A binder for this site on the HTH-type transcriptional regulator LrpC, from Bacilli, faced a mixed chemical problem. Nonpolar side chains from helices, strands and loops lay beside charged groups and exposed backbone. Covering nonpolar surface is generally favorable, but a polar group stripped of its water needs a new partner.

The target sequence was: MDQIDREILRILQENAKISMKELAKAVHLTSPSVIERVRRLEEQQIIEGYHAHVSLKKLHRPIIALVMFKSTDCKALSNFCNNHPDVLECYRVAGEVSYIAKLATHSVESLEQFIDETMQYGTPSTNIVLSSYEKKVIDAFDMEE

The series began from an 85-residue minibinder: SGPPSKGEQEELDAVRLKWYMGFRKSVLENIQSYNKEETENILYVAQQIAPLAKKPKYKKLFEDLAKALEKRLAKVRAELAAAAQ

All structures and binding changes described here were predicted by computation, not observed in an experiment. Each design was made from, and compared with, the best one so far, called the incumbent.

Changing the binder's Leu12 to Trp, in the first helix, likely left predicted complex formation unaffected. Neither version could be placed reliably on the target, so there were no contacts to interpret. The starting design remained the incumbent.

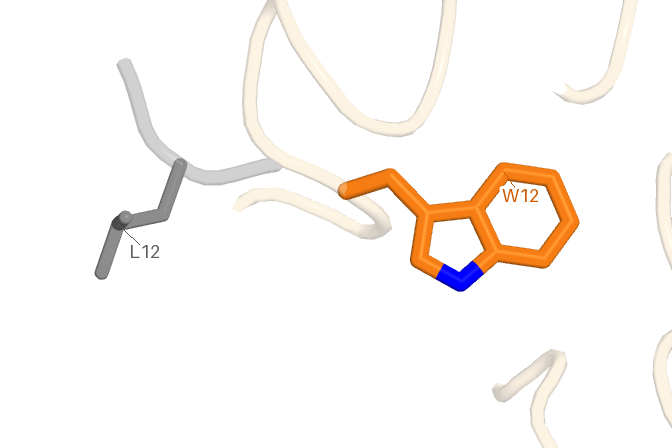
Leu12 to Trp, with the old binder laid onto the new pose, the old side chain gray and the new one orange; target residues, blue in other close-ups, are too distant to appear. Throughout, dashed lines are the polar contacts of just the one model drawn; some don't hold up in repeat predictions, and the text doesn't count them.

Incorporating Val45 to Ile and Leu52 to Asp, both in the second helix, was predicted to reduce affinity. One substitution added bulk and the other a negative charge, but the binding geometry remained uncertain and neither could be blamed alone. Both were dropped.

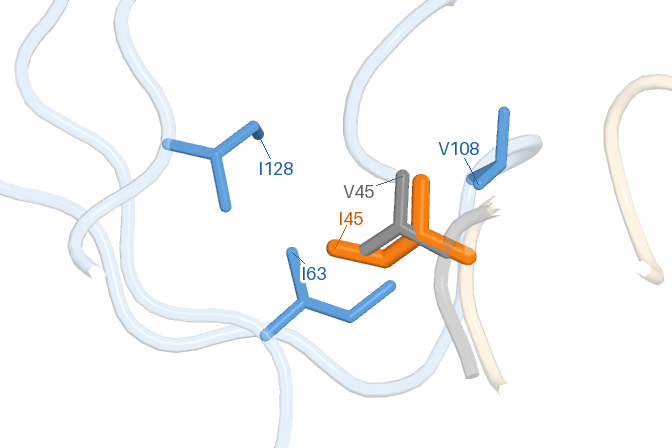
Val45 to Ile, with target Ile63, Val108 and Ile128.

Trp19 to Tyr, in the first helix, probably impaired modelled binding. Tyrosine offered a smaller aromatic surface, but without a dependable complex the loss could not be traced to a contact. Trp19 stayed.

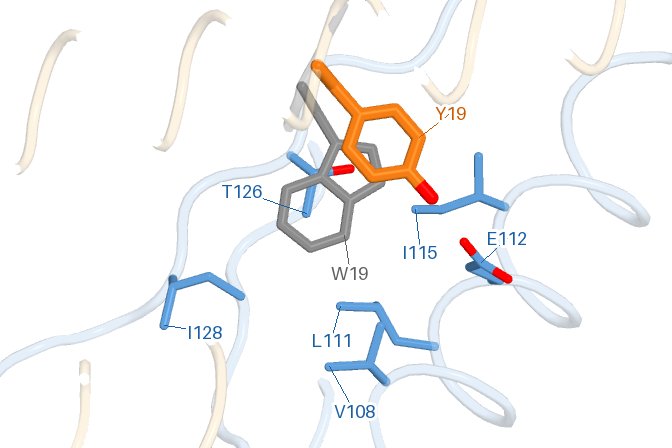
Trp19 to Tyr, with target residues including Val108, Leu111 and Ile128.

Leu12 to Arg together with Arg16 to His likely favored complex formation in the model. The binder now took up a well-defined position, with Arg12 of its first helix against the target's Asp116 and Met119. His16 lay against target Glu112 and hydrogen-bonded to Asp116. Both side chains plausibly suited this acidic helix face, though their contributions could not be separated. This design became the incumbent.

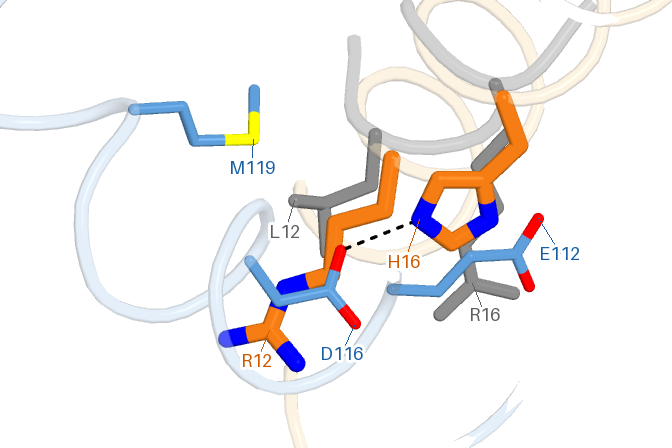
Leu12 to Arg and Arg16 to His, with target Glu112, Asp116 and Met119.

Incorporating Arg12 to Trp and Gln48 to Arg was predicted to reduce affinity sharply. In the incumbent, Arg12 had met the target helix, while Gln48, on the binder's second helix, had rested on target Ser107 and Val108 and hydrogen-bonded to the Val108 backbone. With both replaced, the binder no longer had a reliable placement. Either substitution could have been responsible, and neither was kept.

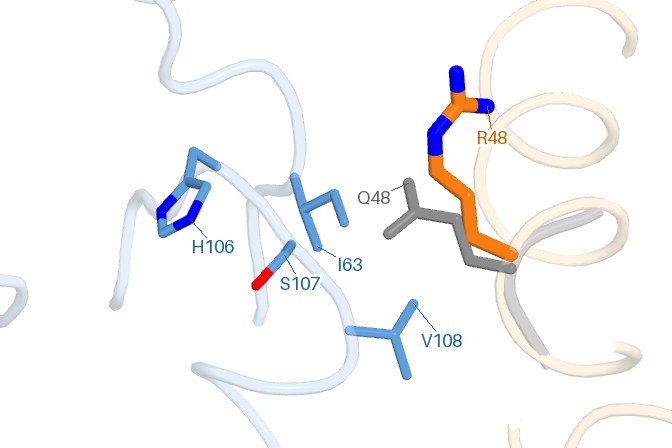
Gln48 to Arg, with target Ile63, His106, Ser107 and Val108.

His16 to Arg with Tyr34 to Gln probably made no difference to computed binding. Arg16 formed salt bridges with target Glu112 and Asp116 in place of histidine's hydrogen bond, and binder Trp19 gained a hydrogen bond to Glu112. In the binder's loop, however, Gln34 only grazed target Leu130, which tyrosine had covered. Gains and losses may have cancelled, and the incumbent stood.

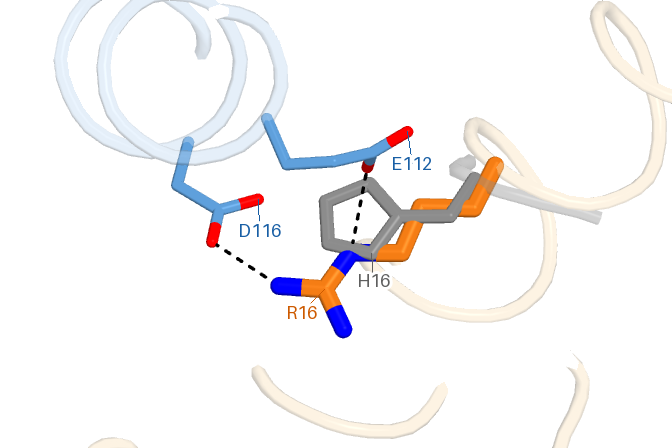
His16 to Arg, with target Glu112 and Asp116.

Trp19 to Val likely disfavored predicted complex formation. The indole had spanned the target's Val108, Leu111, Thr126 and Ile128, whereas valine reached only Thr126. Binder Tyr20 picked up target Val108, while binder Glu11 left Met119. Valine was apparently too short to bridge helix and strand, and Trp19 was retained.

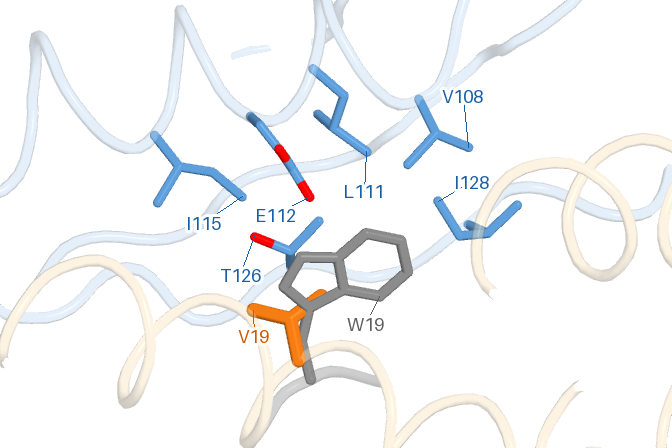
Trp19 to Val, with target residues including Val108, Leu111, Thr126 and Ile128.

Incorporating Tyr20 to Arg, in the first helix, was predicted to boost affinity. Tyrosine had touched and hydrogen-bonded to target Glu112, and arginine formed a salt bridge with it instead. The neighboring Trp19 also gained packing and a hydrogen bond there. A positive partner for this carboxylate seemed the likely benefit, and the design became the incumbent.

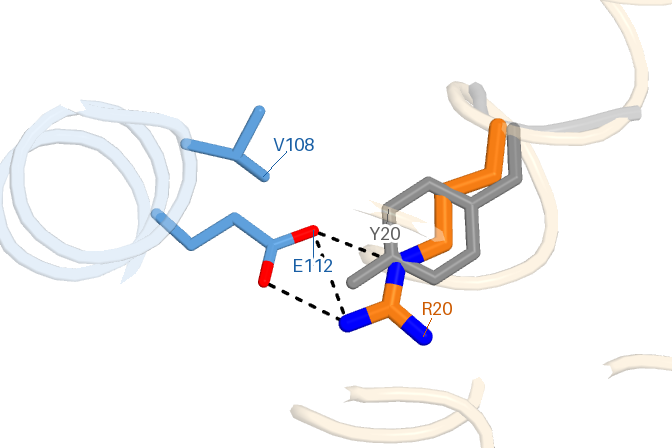
Tyr20 to Arg, with target Val108 and Glu112.

Val45 to Trp probably impaired modelled binding severely. Valine had sat against target Ile63 and Ile128, and tryptophan reached Val108 and Leu111 as well. Yet along the same binder helix, Asn41 lost its hydrogen bond to target Lys57, Tyr44 lost its bond to the His106 backbone, and Gln48 left Ser107. The large ring may have wedged its neighbors away from their partners, and it was rejected.

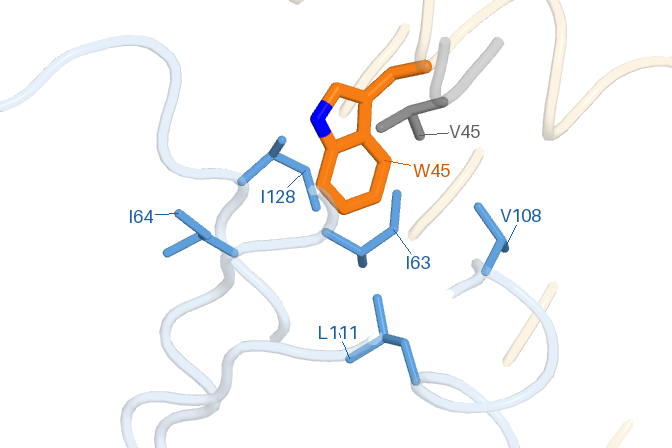
Val45 to Trp, with target residues including Ile63, Val108, Leu111 and Ile128.

Ile42 to Ala, in the second helix, likely favored computed complex formation. Isoleucine had pressed against target Ile128 and Leu130. Alanine scarcely reached Leu130, but binder Asn41 now settled against that residue. A small side chain may have let the helix seat better, and alanine's strong preference for helices may also have helped. This design became the incumbent.

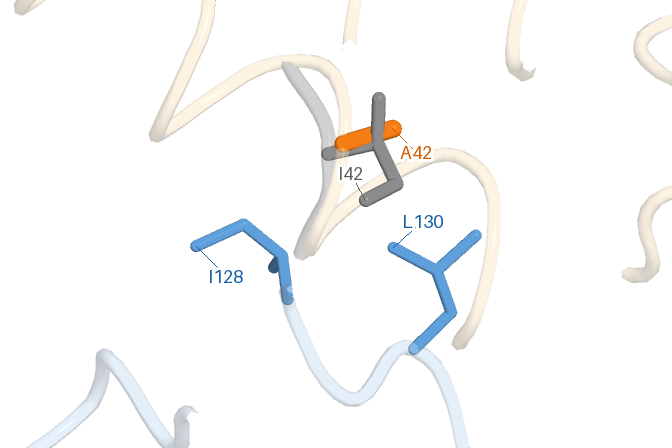
Ile42 to Ala, with target Ile128 and Leu130.

Incorporating Ala42 to Arg was expected to reduce affinity greatly. Unlike alanine, arginine lay against target Leu130 and hydrogen-bonded to its backbone, and the binder's His16 and Phe23 gained contacts too. However, binder Tyr34 and Glu38 lost Leu130, and Glu38 lost its hydrogen bond to target Ser131. The long side chain seemed to displace more useful interactions than it supplied, so Ala42 stayed.

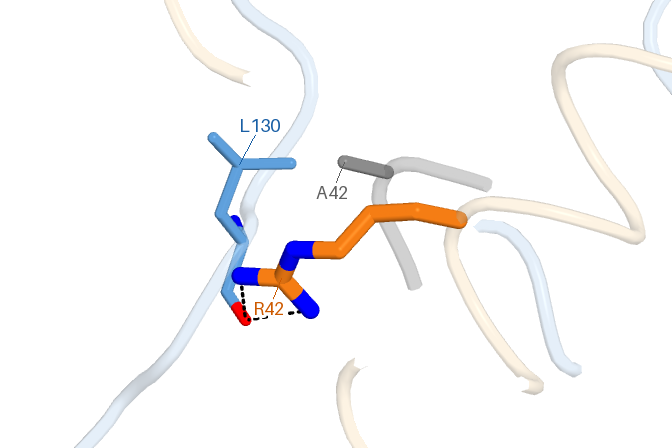
Ala42 to Arg, with target Leu130.

His16 to Leu with Gln48 to Ile probably impaired predicted binding by a wide margin. Leu16 touched target Glu112 and Ile115, and Ile48 touched Val108, but the old residues' hydrogen bonds to Asp116 and the Val108 backbone were gone. Binder Tyr44, Val45 and Ile49 also lost contacts. A new salt bridge from Arg12 to target Asp116 evidently did not compensate. The cost could not be divided between the substitutions, and both were dropped.

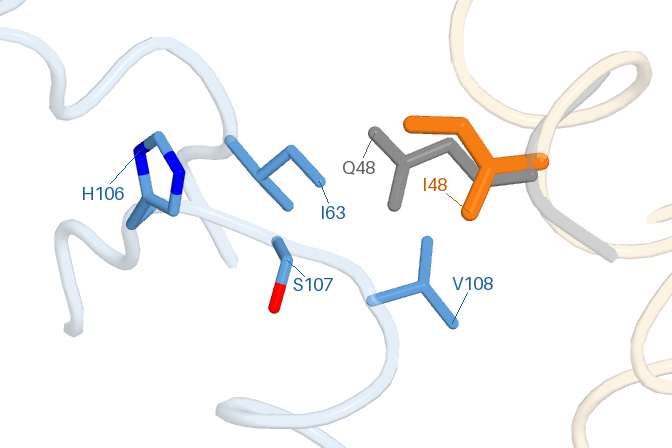
Gln48 to Ile, with target Ile63, His106, Ser107 and Val108.

Trp19 to Leu likely disfavored complex formation in the model. Leucine kept only target Thr126, giving up the indole's broad footprint and its hydrogen bond to Glu112, and binder Val45 lost target Ile128. Hydrophobicity alone appeared insufficient here, and the incumbent stood.

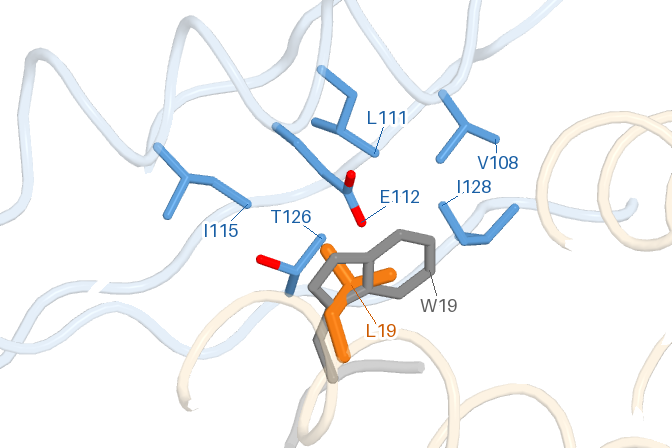
Trp19 to Leu, with target residues including Leu111, Glu112, Thr126 and Ile128.

Incorporating Asp13 to Glu was not expected to alter affinity. Neither acid made lasting contact with the target from this first-helix position, so an extra methylene presumably mattered little. Asp13 was kept.

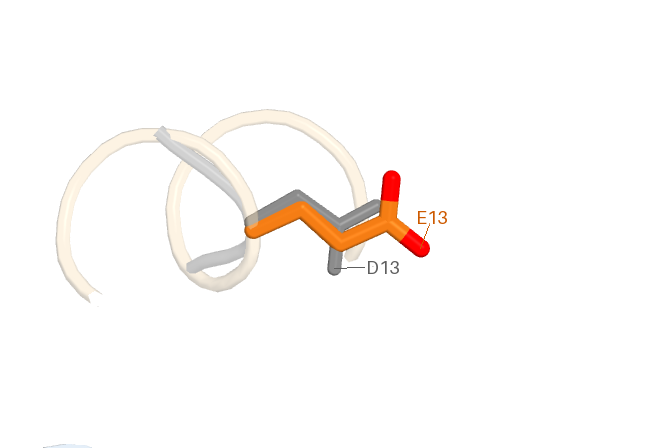
Asp13 to Glu, with no target residue near enough to be drawn.

His16 to Gln probably impaired computed binding. Glutamine still lay against target Glu112 but hydrogen-bonded to it rather than to Asp116, and binder Val45 lost target Ile128. Since the binder's Trp19 and Arg20 already served Glu112 in the incumbent, Asp116 may have been the more useful partner. His16 stayed.

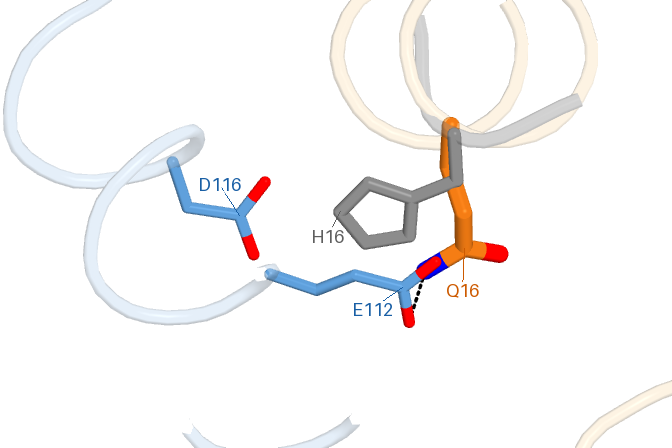
His16 to Gln, with target Glu112 and Asp116.

Trp19 to Thr likely disfavored modelled complex formation. Like valine and leucine, threonine reached only target Thr126. Binder His16 gained target Ile115, but Val45 lost Ile128. The small polar side chain presumably left the nonpolar patch poorly covered, and it was not adopted.

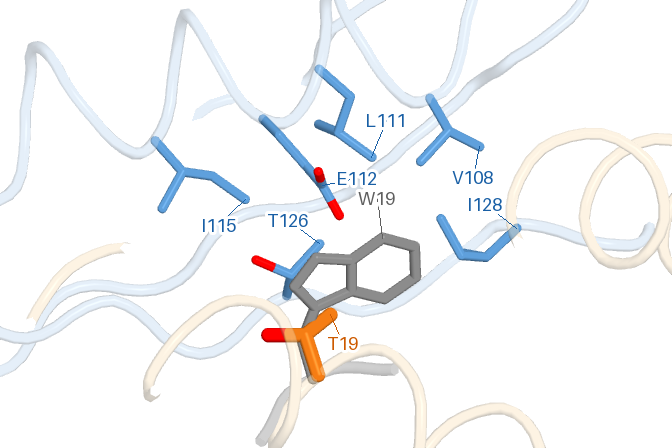
Trp19 to Thr, with target residues including Val108, Ile115, Thr126 and Ile128.

Incorporating Ala42 to Thr was predicted to reduce affinity steeply. Both residues only brushed target Leu130, although binder Asn41 lost its packing there. The contacts did not explain so large a drop. Threonine, like isoleucine, branches at its beta carbon, which may have fitted this helical position poorly. Ala42 was retained.

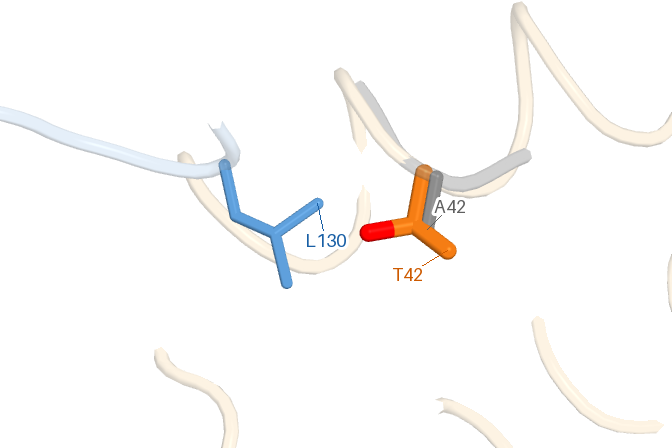
Ala42 to Thr, with target Leu130.

Ala42 to Ile with Gln48 to Arg probably impaired modelled binding severely. Ile42 regained target Leu130 while binder Asn41 lost its packing there. Arg48 hardly reached target Val108 and lacked glutamine's backbone hydrogen bond. Binder Tyr44 also lost its bond to the His106 backbone, and Val45 left Ile63. Isoleucine had already ranked below alanine, so Arg48 could not take all the blame. Neither was kept.

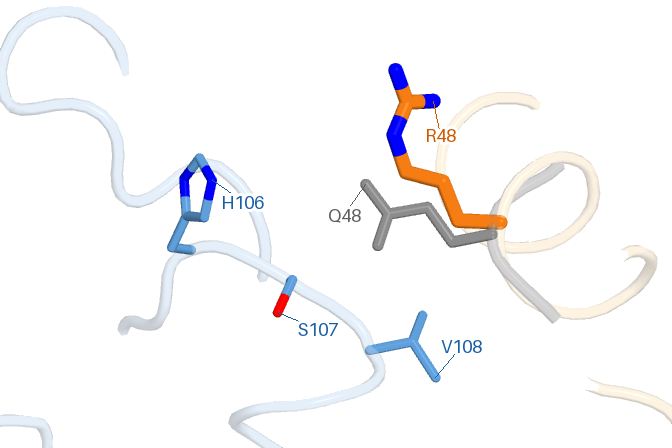
Gln48 to Arg, with target His106, Ser107 and Val108.

The best design overall carried Leu12 to Arg, Arg16 to His, Tyr20 to Arg and Ile42 to Ala. It ranked far above the start and had a confidently predicted interface.

Its sequence was: SGPPSKGEQEERDAVHLKWRMGFRKSVLENIQSYNKEETENALYVAQQIAPLAKKPKYKKLFEDLAKALEKRLAKVRAELAAAAQ

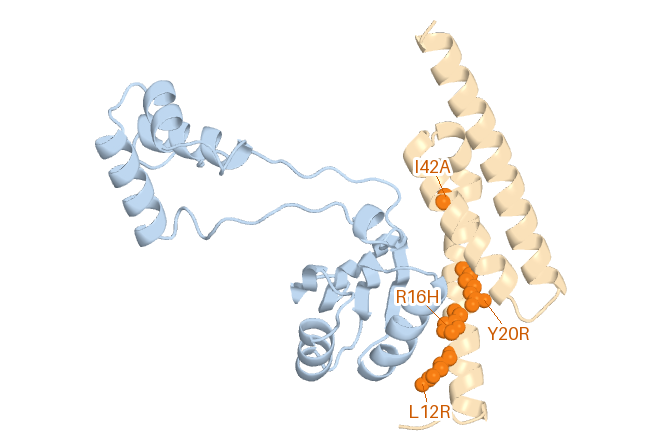
The whole final complex, with the target pale blue, the binder pale orange and side chains that differ from the start as orange spheres.

On the binder's first helix, the predictions favored a large aromatic residue surrounded by partners for the target's acids. Trp19 covered target Val108, Leu111, Thr126 and Ile128 while hydrogen-bonding to Glu112, and Tyr, Val, Leu and Thr all ranked below it. Arg20 paired with target Glu112, while Arg12 and His16, adopted together, met Asp116.

On the second helix, the predictions favored modest side chains that left the surrounding hydrogen bonds intact: alanine at position 42, and valine at 45 against target Ile63 and Ile128. Around them, binder Glu38 bonded to target Ser131, Asn41 to Lys57 and the Leu130 backbone, Tyr44 to the His106 backbone, and Gln48 to the Val108 backbone. The binder's Phe23, Tyr34, Ile49 and Leu52 added nonpolar cover.

The predictions argued against shrinking Trp19, enlarging Ala42 or placing a bulky ring at position 45, even where the larger residue made more contacts of its own. They also suggested keeping Gln48, since every design that replaced it fared far worse, although always in company with another substitution.